Scientist: The target is a PhoU domain-containing protein from Gemmataceae: MDEIAELRDALDRLHAAMDDLVVRGVRAAGSAHLARLTSLRDEFRTAGAEHLAEKLTTLVDAVQAGERSAAGALMRAVTTFRLFDRMLTLEVARGVLAPPPPAPEFGDEDAHEEDA

The starting nanobody, numbered sequentially, is: QVQLVESGGGSVQAGGSLRLSCAASGKTSSIVVYGWFRQAPGKEREGVAALIVRDGEAYYADSVKGRFTVSLDNAKNTVYLQMNSLKPEDTALYYCAALYVTGGSGRLYETGAYWGQGTQVTVSA

Computed backbone of the complex, before any changes:
């Protein structure tokens, strides 16, 4: 009962947390905002969404440090979130229509089993 | 858990139309794609149409493009497959599938599916 609901729920929670920062501004982020983003970063890292987790780490660090770069980091995190969400959904839809695919992929990179 | 019940199958002459329905119940909020598949006797099951739940975008196998339309009624949690200009080669057992995504053990997502029992479509020459 925890497969799709967990990943979809995490994406919804991330969207809401980033929207809140967009509306309130990154300088208004408190410790609770940062804790939420950090927890989500860890969830996505565990799920294998490394690029998204990296963007969230950069965002959290910039907000904590009060850097002027925090707004840019937020926009990059939002962009990465949108790309990840779209790629995920399109891959599922392609699985319905595609002829049998080639060998399974492992990780986000173009890794081959012989390199491991 | 998600349960799927197909209906609307039957016999029709070539050139005719049928509309299949797939009523979904249970924890449907977890579903990211609804798919229609078909399997003719002695052939492998093949995907026919996919509908992305979030934005309503639909994709079709080349063999049915322009003839079949997939849609979703969110209020009824019912997926439809409108089949027009039917051909004898469309004869098959048609399945509805509800596809979900989970995190995989190798840091990769995995796709799972709930399946209906199927509804027969027969198109005579």
């Amino acid at each position: 009962m925890d497969e799709i609901a967990e990943l979809r729920d995490a994406l919804d929670r991330l969207h809401a947390a980033m929207d809140d920062l967009v509306v309130r501004g990154v300088r208004a982020a408190g410790s609770a905002h940062l804790a939420r983003l950090t927890s989500l970063r860890d969830e996505f890292r565990t799920a294998g969404a490394e690029h998204l987790a990296e963007k969230l780490t950069t965002l959290v660090d910039a907000v904590q440090a009060g850097e002027r770069s925090a707004a840019g980091a937020l926009m990059r995190a939002v962009t990465t979130f949108r790309l990840f969400d779209r790629m995920l959904t399109l891959e599922v839809a392609r699985g319905v229509l595609a002829p049998p695919p080639p060998a399974p992929e492992f990780g986000d990179e173009d890794a081959h089993e012989e390199d491991a | 858990q998600v349960q799927l019940v197909e209906s609307g199958g039957g016999s029709v002459q070539a050139g005719g139309s049928l509309r299949l329905s797939c009523a979904a119940s249970g924890k449907t909020s977890s579903i990211v794609v609804y798919g229609w598949f078909r399997q003719a006797p002695g052939k492998e099951r093949e995907g026919v149409a996919a509908l992305i739940v979030r934005d309503g975008e639909a994709y079709y196998a080349d063999s049915v493009k322009g003839r079949f339309t997939v849609s979703l009624d969110n209020a009824k949690n019912t997926v439809y497959l409108q089949m027009n200009s039917l051909k004898p080669e469309d004869t098959a057992l048609y399945y509805c599938a509800a596809l979900y995504v989970t995190g995989g053990s190798g840091r990769l997502y995995e796709t799972g599916a709930y399946w209906g029992q199927g509804t027969q479509v027969t198109v005579s020459a």

Colleague: Every structure and binding outcome here is a computational prediction, not a measurement.

Scientist: Do the binder mutations tyrosine 59 to methionine and tyrosine 109 to glutamine do anything to binding?

Colleague: Not really, they're predicted to be neutral. Position 59, in CDR2, trades the target's Leu90 for Ala93, while 109, in CDR3, loses its packing on Leu88 and Glu91. The starting design remains the parent.

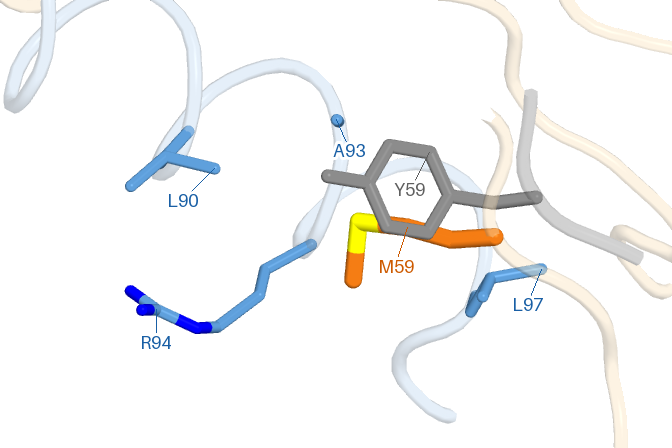
Tyrosine 59 to methionine near target Leu90 and Ala93, with the old side chain gray, the new one orange and target residues blue. The close-ups each come from a single predicted structure, whose polar contacts are dashed; only those that persist from model to model count as bonds in the text.

Scientist: Suppose we introduce valine 33 to lysine and tyrosine 109 to phenylalanine. What happens?

Colleague: Predicted binding weakens, and the mutant has no reliable pose. Val33, in CDR1, rests on the target's Val92 and Ala93, which may be too nonpolar for lysine, though either mutation could be responsible.

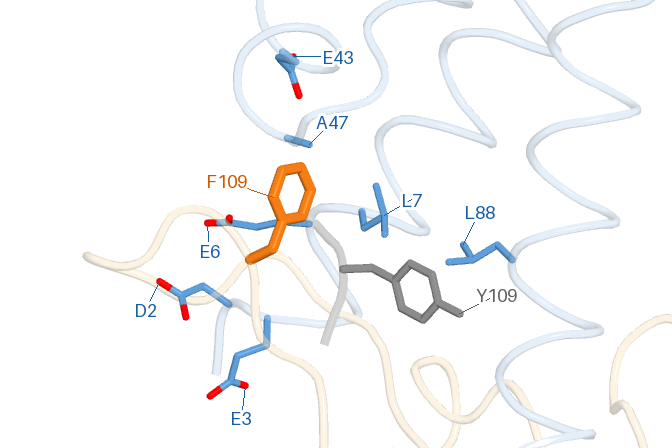
Tyrosine 109 to phenylalanine, overlaid on the parent's pose near target Leu7, Ala47 and Leu88.

Scientist: Will arginine 54 to lysine with threonine 102 to aspartate engage the target more strongly?

Colleague: No, less strongly in the prediction, with an uncertain pose. The parent's Arg54 forms salt bridges with target Asp12 and Asp85, and Thr102 touches target Glu3. Aspartate might repel that glutamate, but the two effects can't be separated.

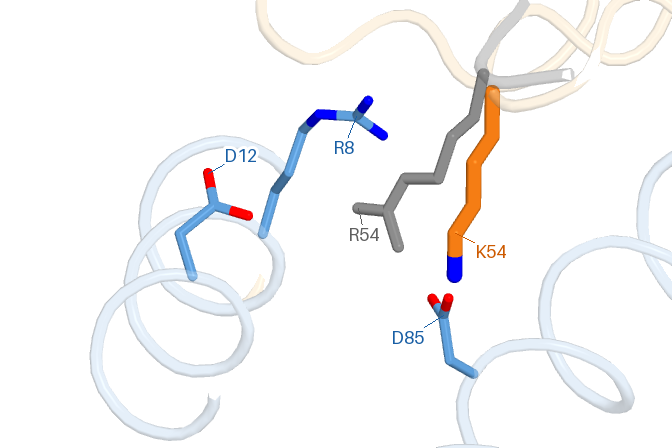
Arginine 54 to lysine, overlaid on the parent's pose near target Arg8, Asp12 and Asp85.

Scientist: Relative to the parent, is the leucine 99 to histidine mutant tighter or looser?

Colleague: Tighter, as modelled, so it becomes the parent. Both side chains lie against the target's Val92 and Val96, so the contacts don't explain the gain.

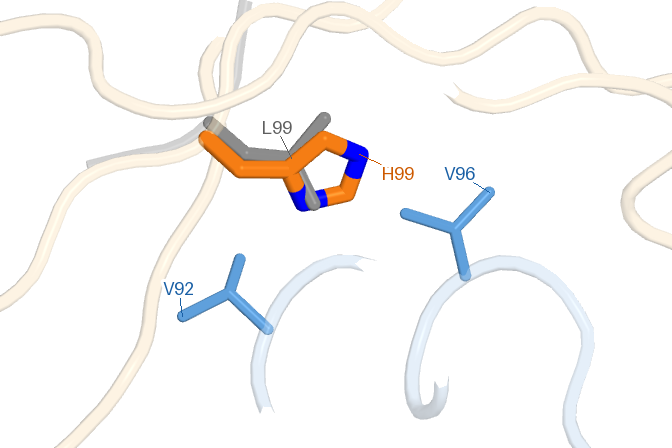
Leucine 99 to histidine beside target Val92 and Val96.

Scientist: Does valine 32 to phenylalanine with tyrosine 109 to isoleucine help or hurt?

Colleague: It hurts predicted binding badly, leaving no dependable pose. Val32 sits against target Arg8 and Val92, where a ring may not fit. Losing Tyr109's broad face against target Leu88 and Glu91 could also matter.

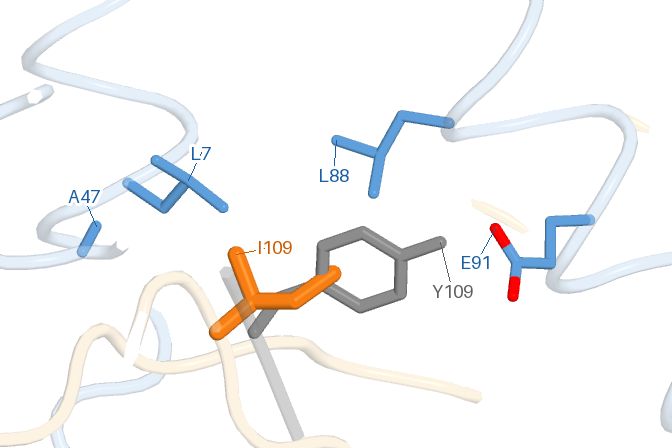
Tyrosine 109 to isoleucine, overlaid on the parent's pose near target Leu88 and Glu91.

Scientist: Does tyrosine 100 to glutamate affect binding at all?

Colleague: Yes, it's predicted to weaken it. This CDR3 tyrosine covers the target's Ile4. Glutamate gives that up and puts a negative charge near the target's Glu6, which probably repels it.

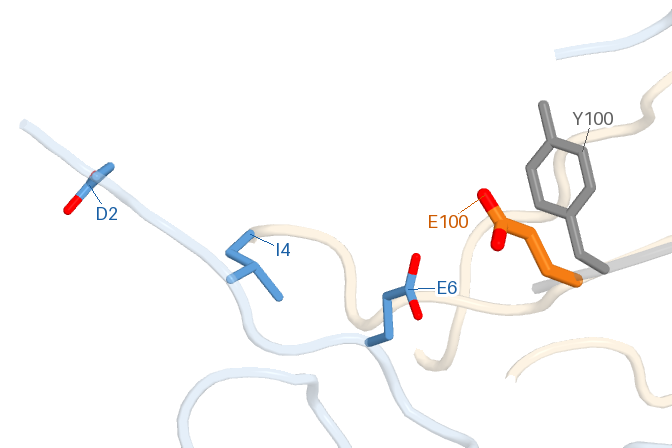
Tyrosine 100 to glutamate near target Ile4 and Glu6.

Scientist: What would happen with glycine 103 to phenylalanine and leucine 108 to glycine?

Colleague: Binding is expected to improve, and this is the new parent. Gly103 only grazes target Ala47, whereas phenylalanine lies against Leu7, Phe44 and Ala47. Position 108 surrenders target Gly48, Ala49 and Phe84, but the binder's Tyr109 reaches Phe84 and its Arg107 pairs with target Glu91. Moving bulk along CDR3 may fill this nonpolar patch better, though the credit belongs to the pair.

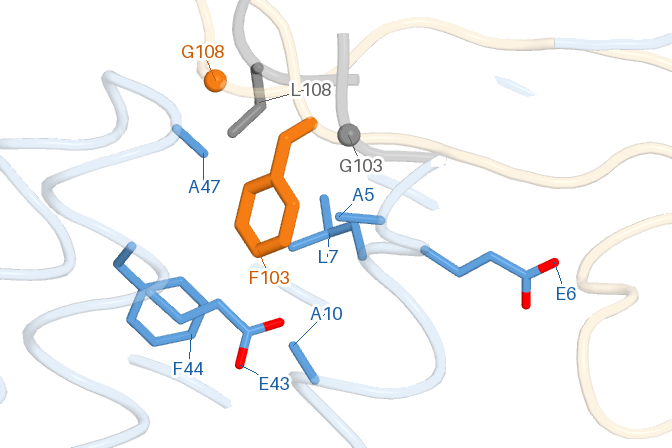
Glycine 103 to phenylalanine and leucine 108 to glycine, with target Leu7, Phe44 and Ala47.

Scientist: Will tyrosine 109 to phenylalanine alone make this parent bind more strongly?

Colleague: No, about as strongly in the model, so tyrosine stays. The pose shifts, and the ring keeps target Phe84 while exchanging Leu88 and Glu91 for Leu7 and Ala47. New backbone hydrogen bonds to target Ala5 and Ala47 may offset losing the binder's Arg107 salt bridge.

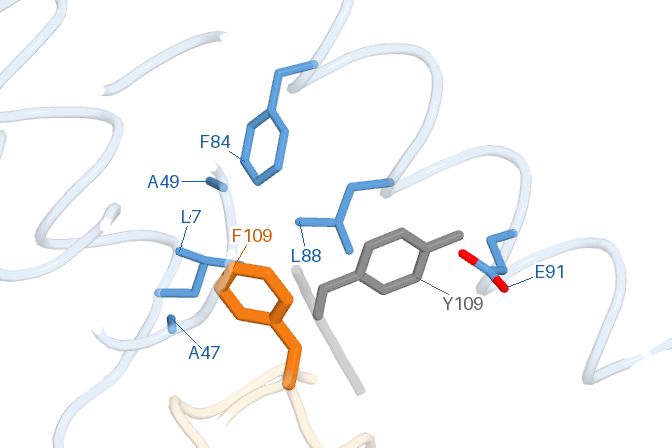
Tyrosine 109 to phenylalanine among target Leu7, Ala47, Phe84, Leu88 and Glu91.

Scientist: Is the valine 33 to methionine mutant tighter or looser?

Colleague: Much looser by prediction, with no trustworthy pose. Methionine is nonpolar too, so the space against target Val92 and Ala93 probably needs valine's compact shape. That would also fit the lysine mutant.

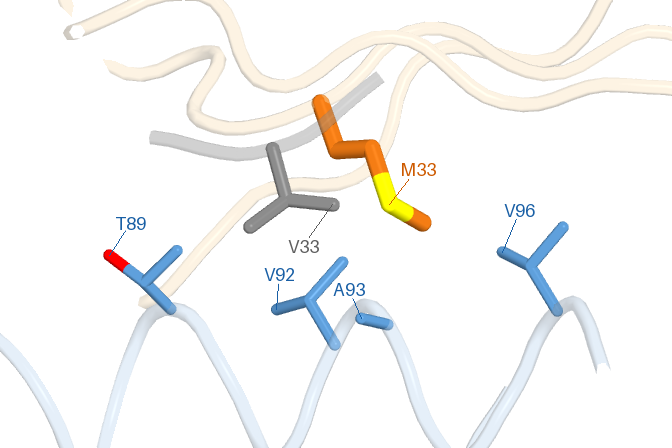
Valine 33 to methionine near target Val92 and Ala93.

Scientist: Does tyrosine 100 to serine help or hurt?

Colleague: It hurts greatly in the prediction, and the pose becomes uncertain. In this parent, Tyr100 merely brushes the target's tail, Glu113 to Ala116, so its contacts don't account for such a loss.

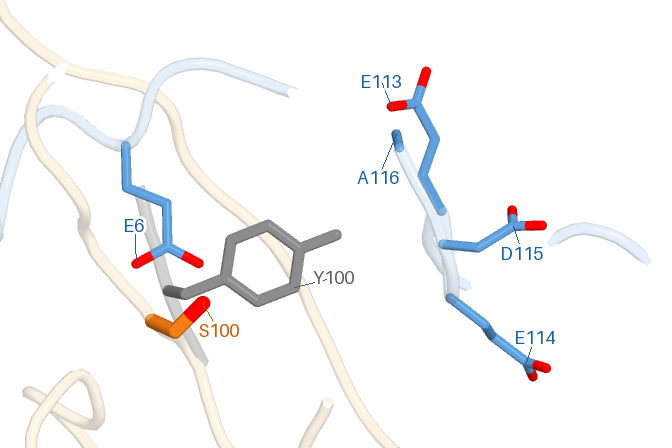
Tyrosine 100 to serine, overlaid on the parent's pose near target Glu6 and Glu113 to Ala116.

Scientist: Does tyrosine 100 to histidine change anything?

Colleague: Yes, it strengthens predicted binding and is carried forward. Instead of brushing the tail, histidine packs against target Glu6 and hydrogen bonds to it, apparently a good use of a small polar ring. The binder's Ser30 also reaches Glu6 and its Phe103 backbone bonds to target Ala5, although contacts with target Glu91 disappear.

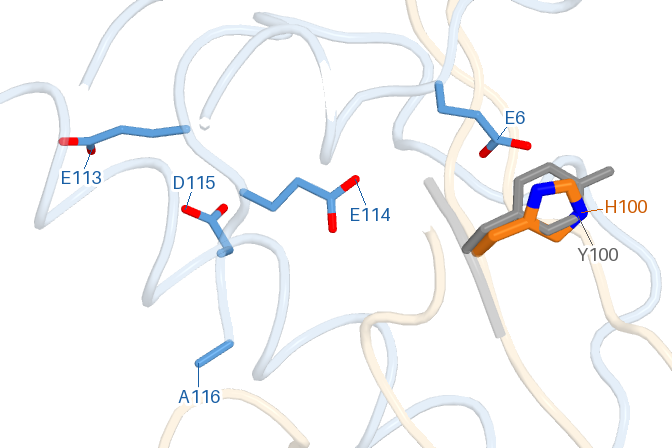
Tyrosine 100 to histidine with target Glu6 and Glu113 to Ala116.

Scientist: Suppose we introduce valine 32 to glutamine and aspartate 55 to tyrosine?

Colleague: Modelled binding weakens. Gln32 keeps target Arg8 but loses Val92. Tyr55 hydrogen bonds to target Asp85 and leans on Arg86, but forfeits aspartate's salt bridge to that arginine. Either loss might outweigh the new contacts.

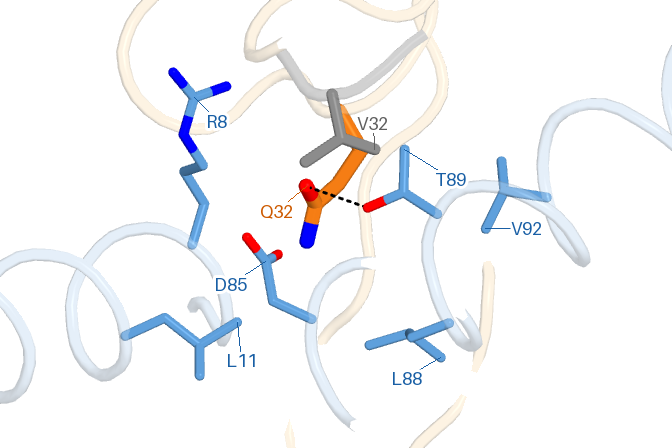
Valine 32 to glutamine near target Arg8 and Val92.

Scientist: Will serine 29 to aspartate give stronger engagement?

Colleague: No, predicted binding is about the same, and serine stays. This CDR1 residue scarcely meets target Arg8. Aspartate comes near target Asp9, a like charge, while a new salt bridge between binder Arg107 and target Glu50 may compensate.

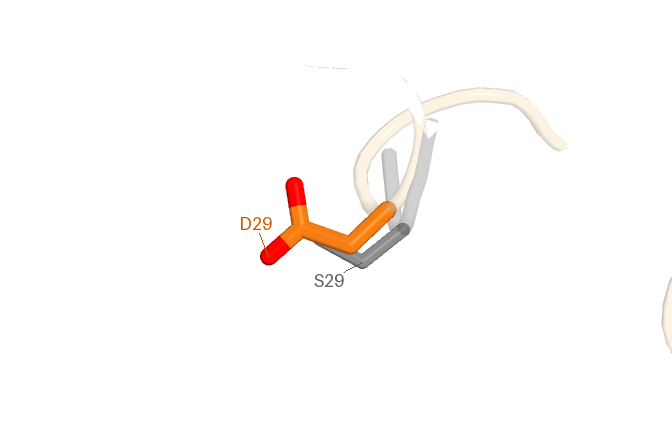
Serine 29 to aspartate, with no target residue close enough to draw.

Scientist: Is the threonine 111 to histidine mutant tighter or looser?

Colleague: Neither; computed affinity roughly matches the parent's, so threonine stays. Histidine turns a glancing contact with target Val92 into real packing, but extra contact alone doesn't seem to be enough.

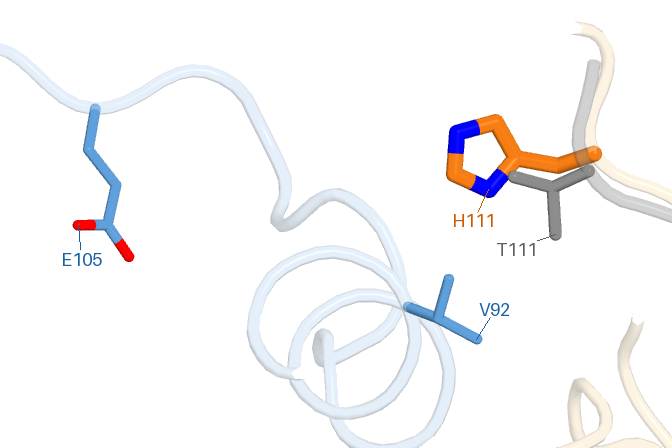
Threonine 111 to histidine near target Val92 and Glu105.

Scientist: Does histidine 100 to arginine help or hurt?

Colleague: It's predicted to hurt. Arginine's charge should suit target Glu6, yet it hardly reaches it, losing histidine's hydrogen bond and packing. Fit seems to count for more here than opposite charge.

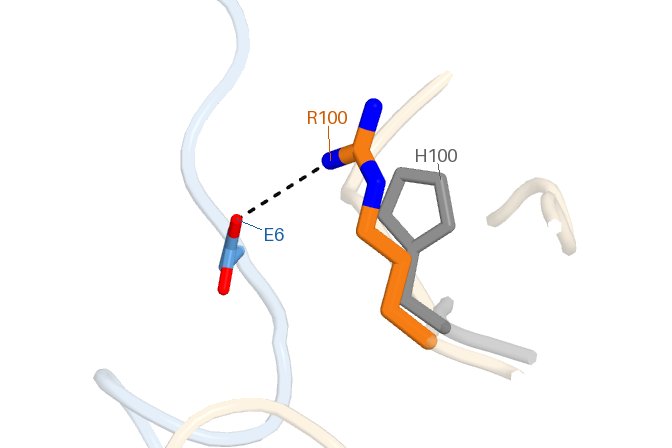
Histidine 100 to arginine beside target Glu6.

Scientist: Do arginine 54 to lysine and tyrosine 109 to arginine do anything together?

Colleague: Yes, they greatly strengthen predicted binding, giving a new parent. Lys54, like arginine, pairs with target Asp85 and sits near Arg8. Position 109 goes from packing on target Ala47 and Leu88 to lying against Phe84 and hydrogen bonding to Ala47's backbone, which suits arginine's long chain and polar tip. The binder's Phe103 also gains target Glu6 and Thr46. The visible change is mostly in CDR3, but neither mutation is tested alone.

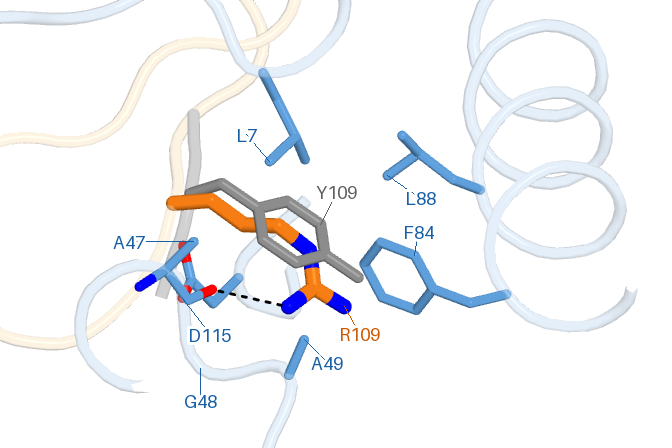
Tyrosine 109 to arginine among target Ala47, Phe84 and Leu88.

Scientist: What would arginine 107 to serine with tyrosine 114 to histidine do?

Colleague: Predicted binding falls sharply. The original residues only skim target Thr46 and Glu6, respectively, and their replacements make no lasting contact. The pose shifts, and binder Lys27, Ser30 and Val32 lose target Asp9, Glu6 and Arg8. One or both originals may support CDR3's shape.

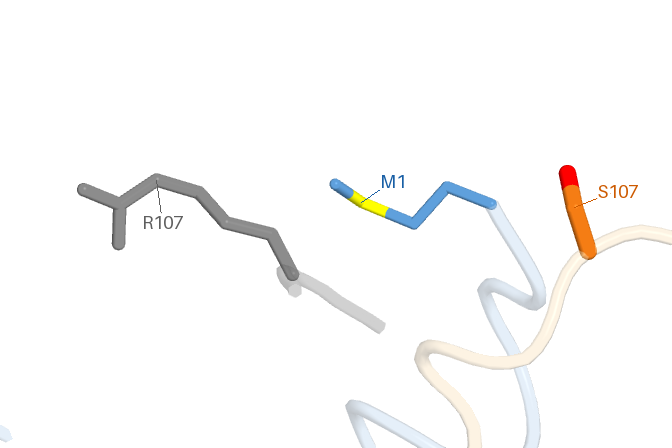
Arginine 107 to serine near target Met1, with the parent overlaid on the new pose.

Scientist: Which design comes out best overall?

Colleague: The one with Lys54, His99, His100, Phe103, Gly108 and Arg109. It has a confidently modelled interface and is predicted to bind far better than the start: QVQLVESGGGSVQAGGSLRLSCAASGKTSSIVVYGWFRQAPGKEREGVAALIVKDGEAYYADSVKGRFTVSLDNAKNTVYLQMNSLKPEDTALYYCAAHHVTFGSGRGRETGAYWGQGTQVTVSA

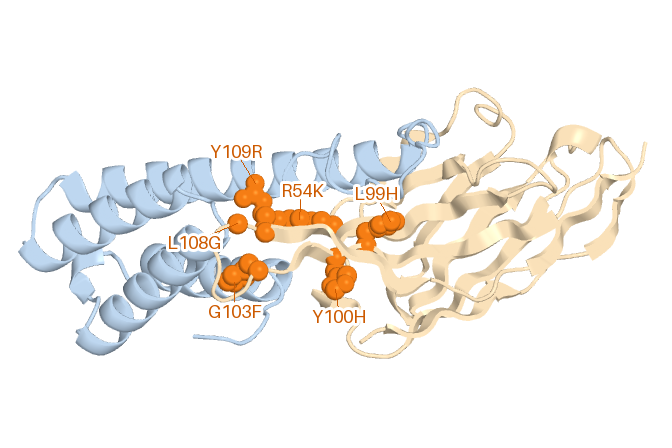
The final complex, with the target pale blue, the binder pale orange and changed side chains as orange spheres.

Scientist: So what does this target want from a binder?

Colleague: The predictions favor close packing on the target's Val92, Ala93 and Val96 from binder Val32, Val33, Phe37, Ala50, Ile52 and His99. In CDR3, they favor histidine at 100 for target Glu6, an aromatic ring at 103 near target Leu7 and Ala47 combined with glycine at 108, and Arg109 against target Phe84, alongside Lys54. Binder residues 101, 103 and 108 add backbone hydrogen bonds. Charges pair up too: binder Lys27 with target Asp9, Lys54 with Asp85, and Asp55 and Glu57 with Arg86.

They disfavor longer side chains at binder position 33 and glutamate, serine or arginine at 100. Paired mutants also suggest caution over enlarging 32, replacing Asp55, making 102 acidic, or changing Arg107 and Tyr114, however light their contacts look.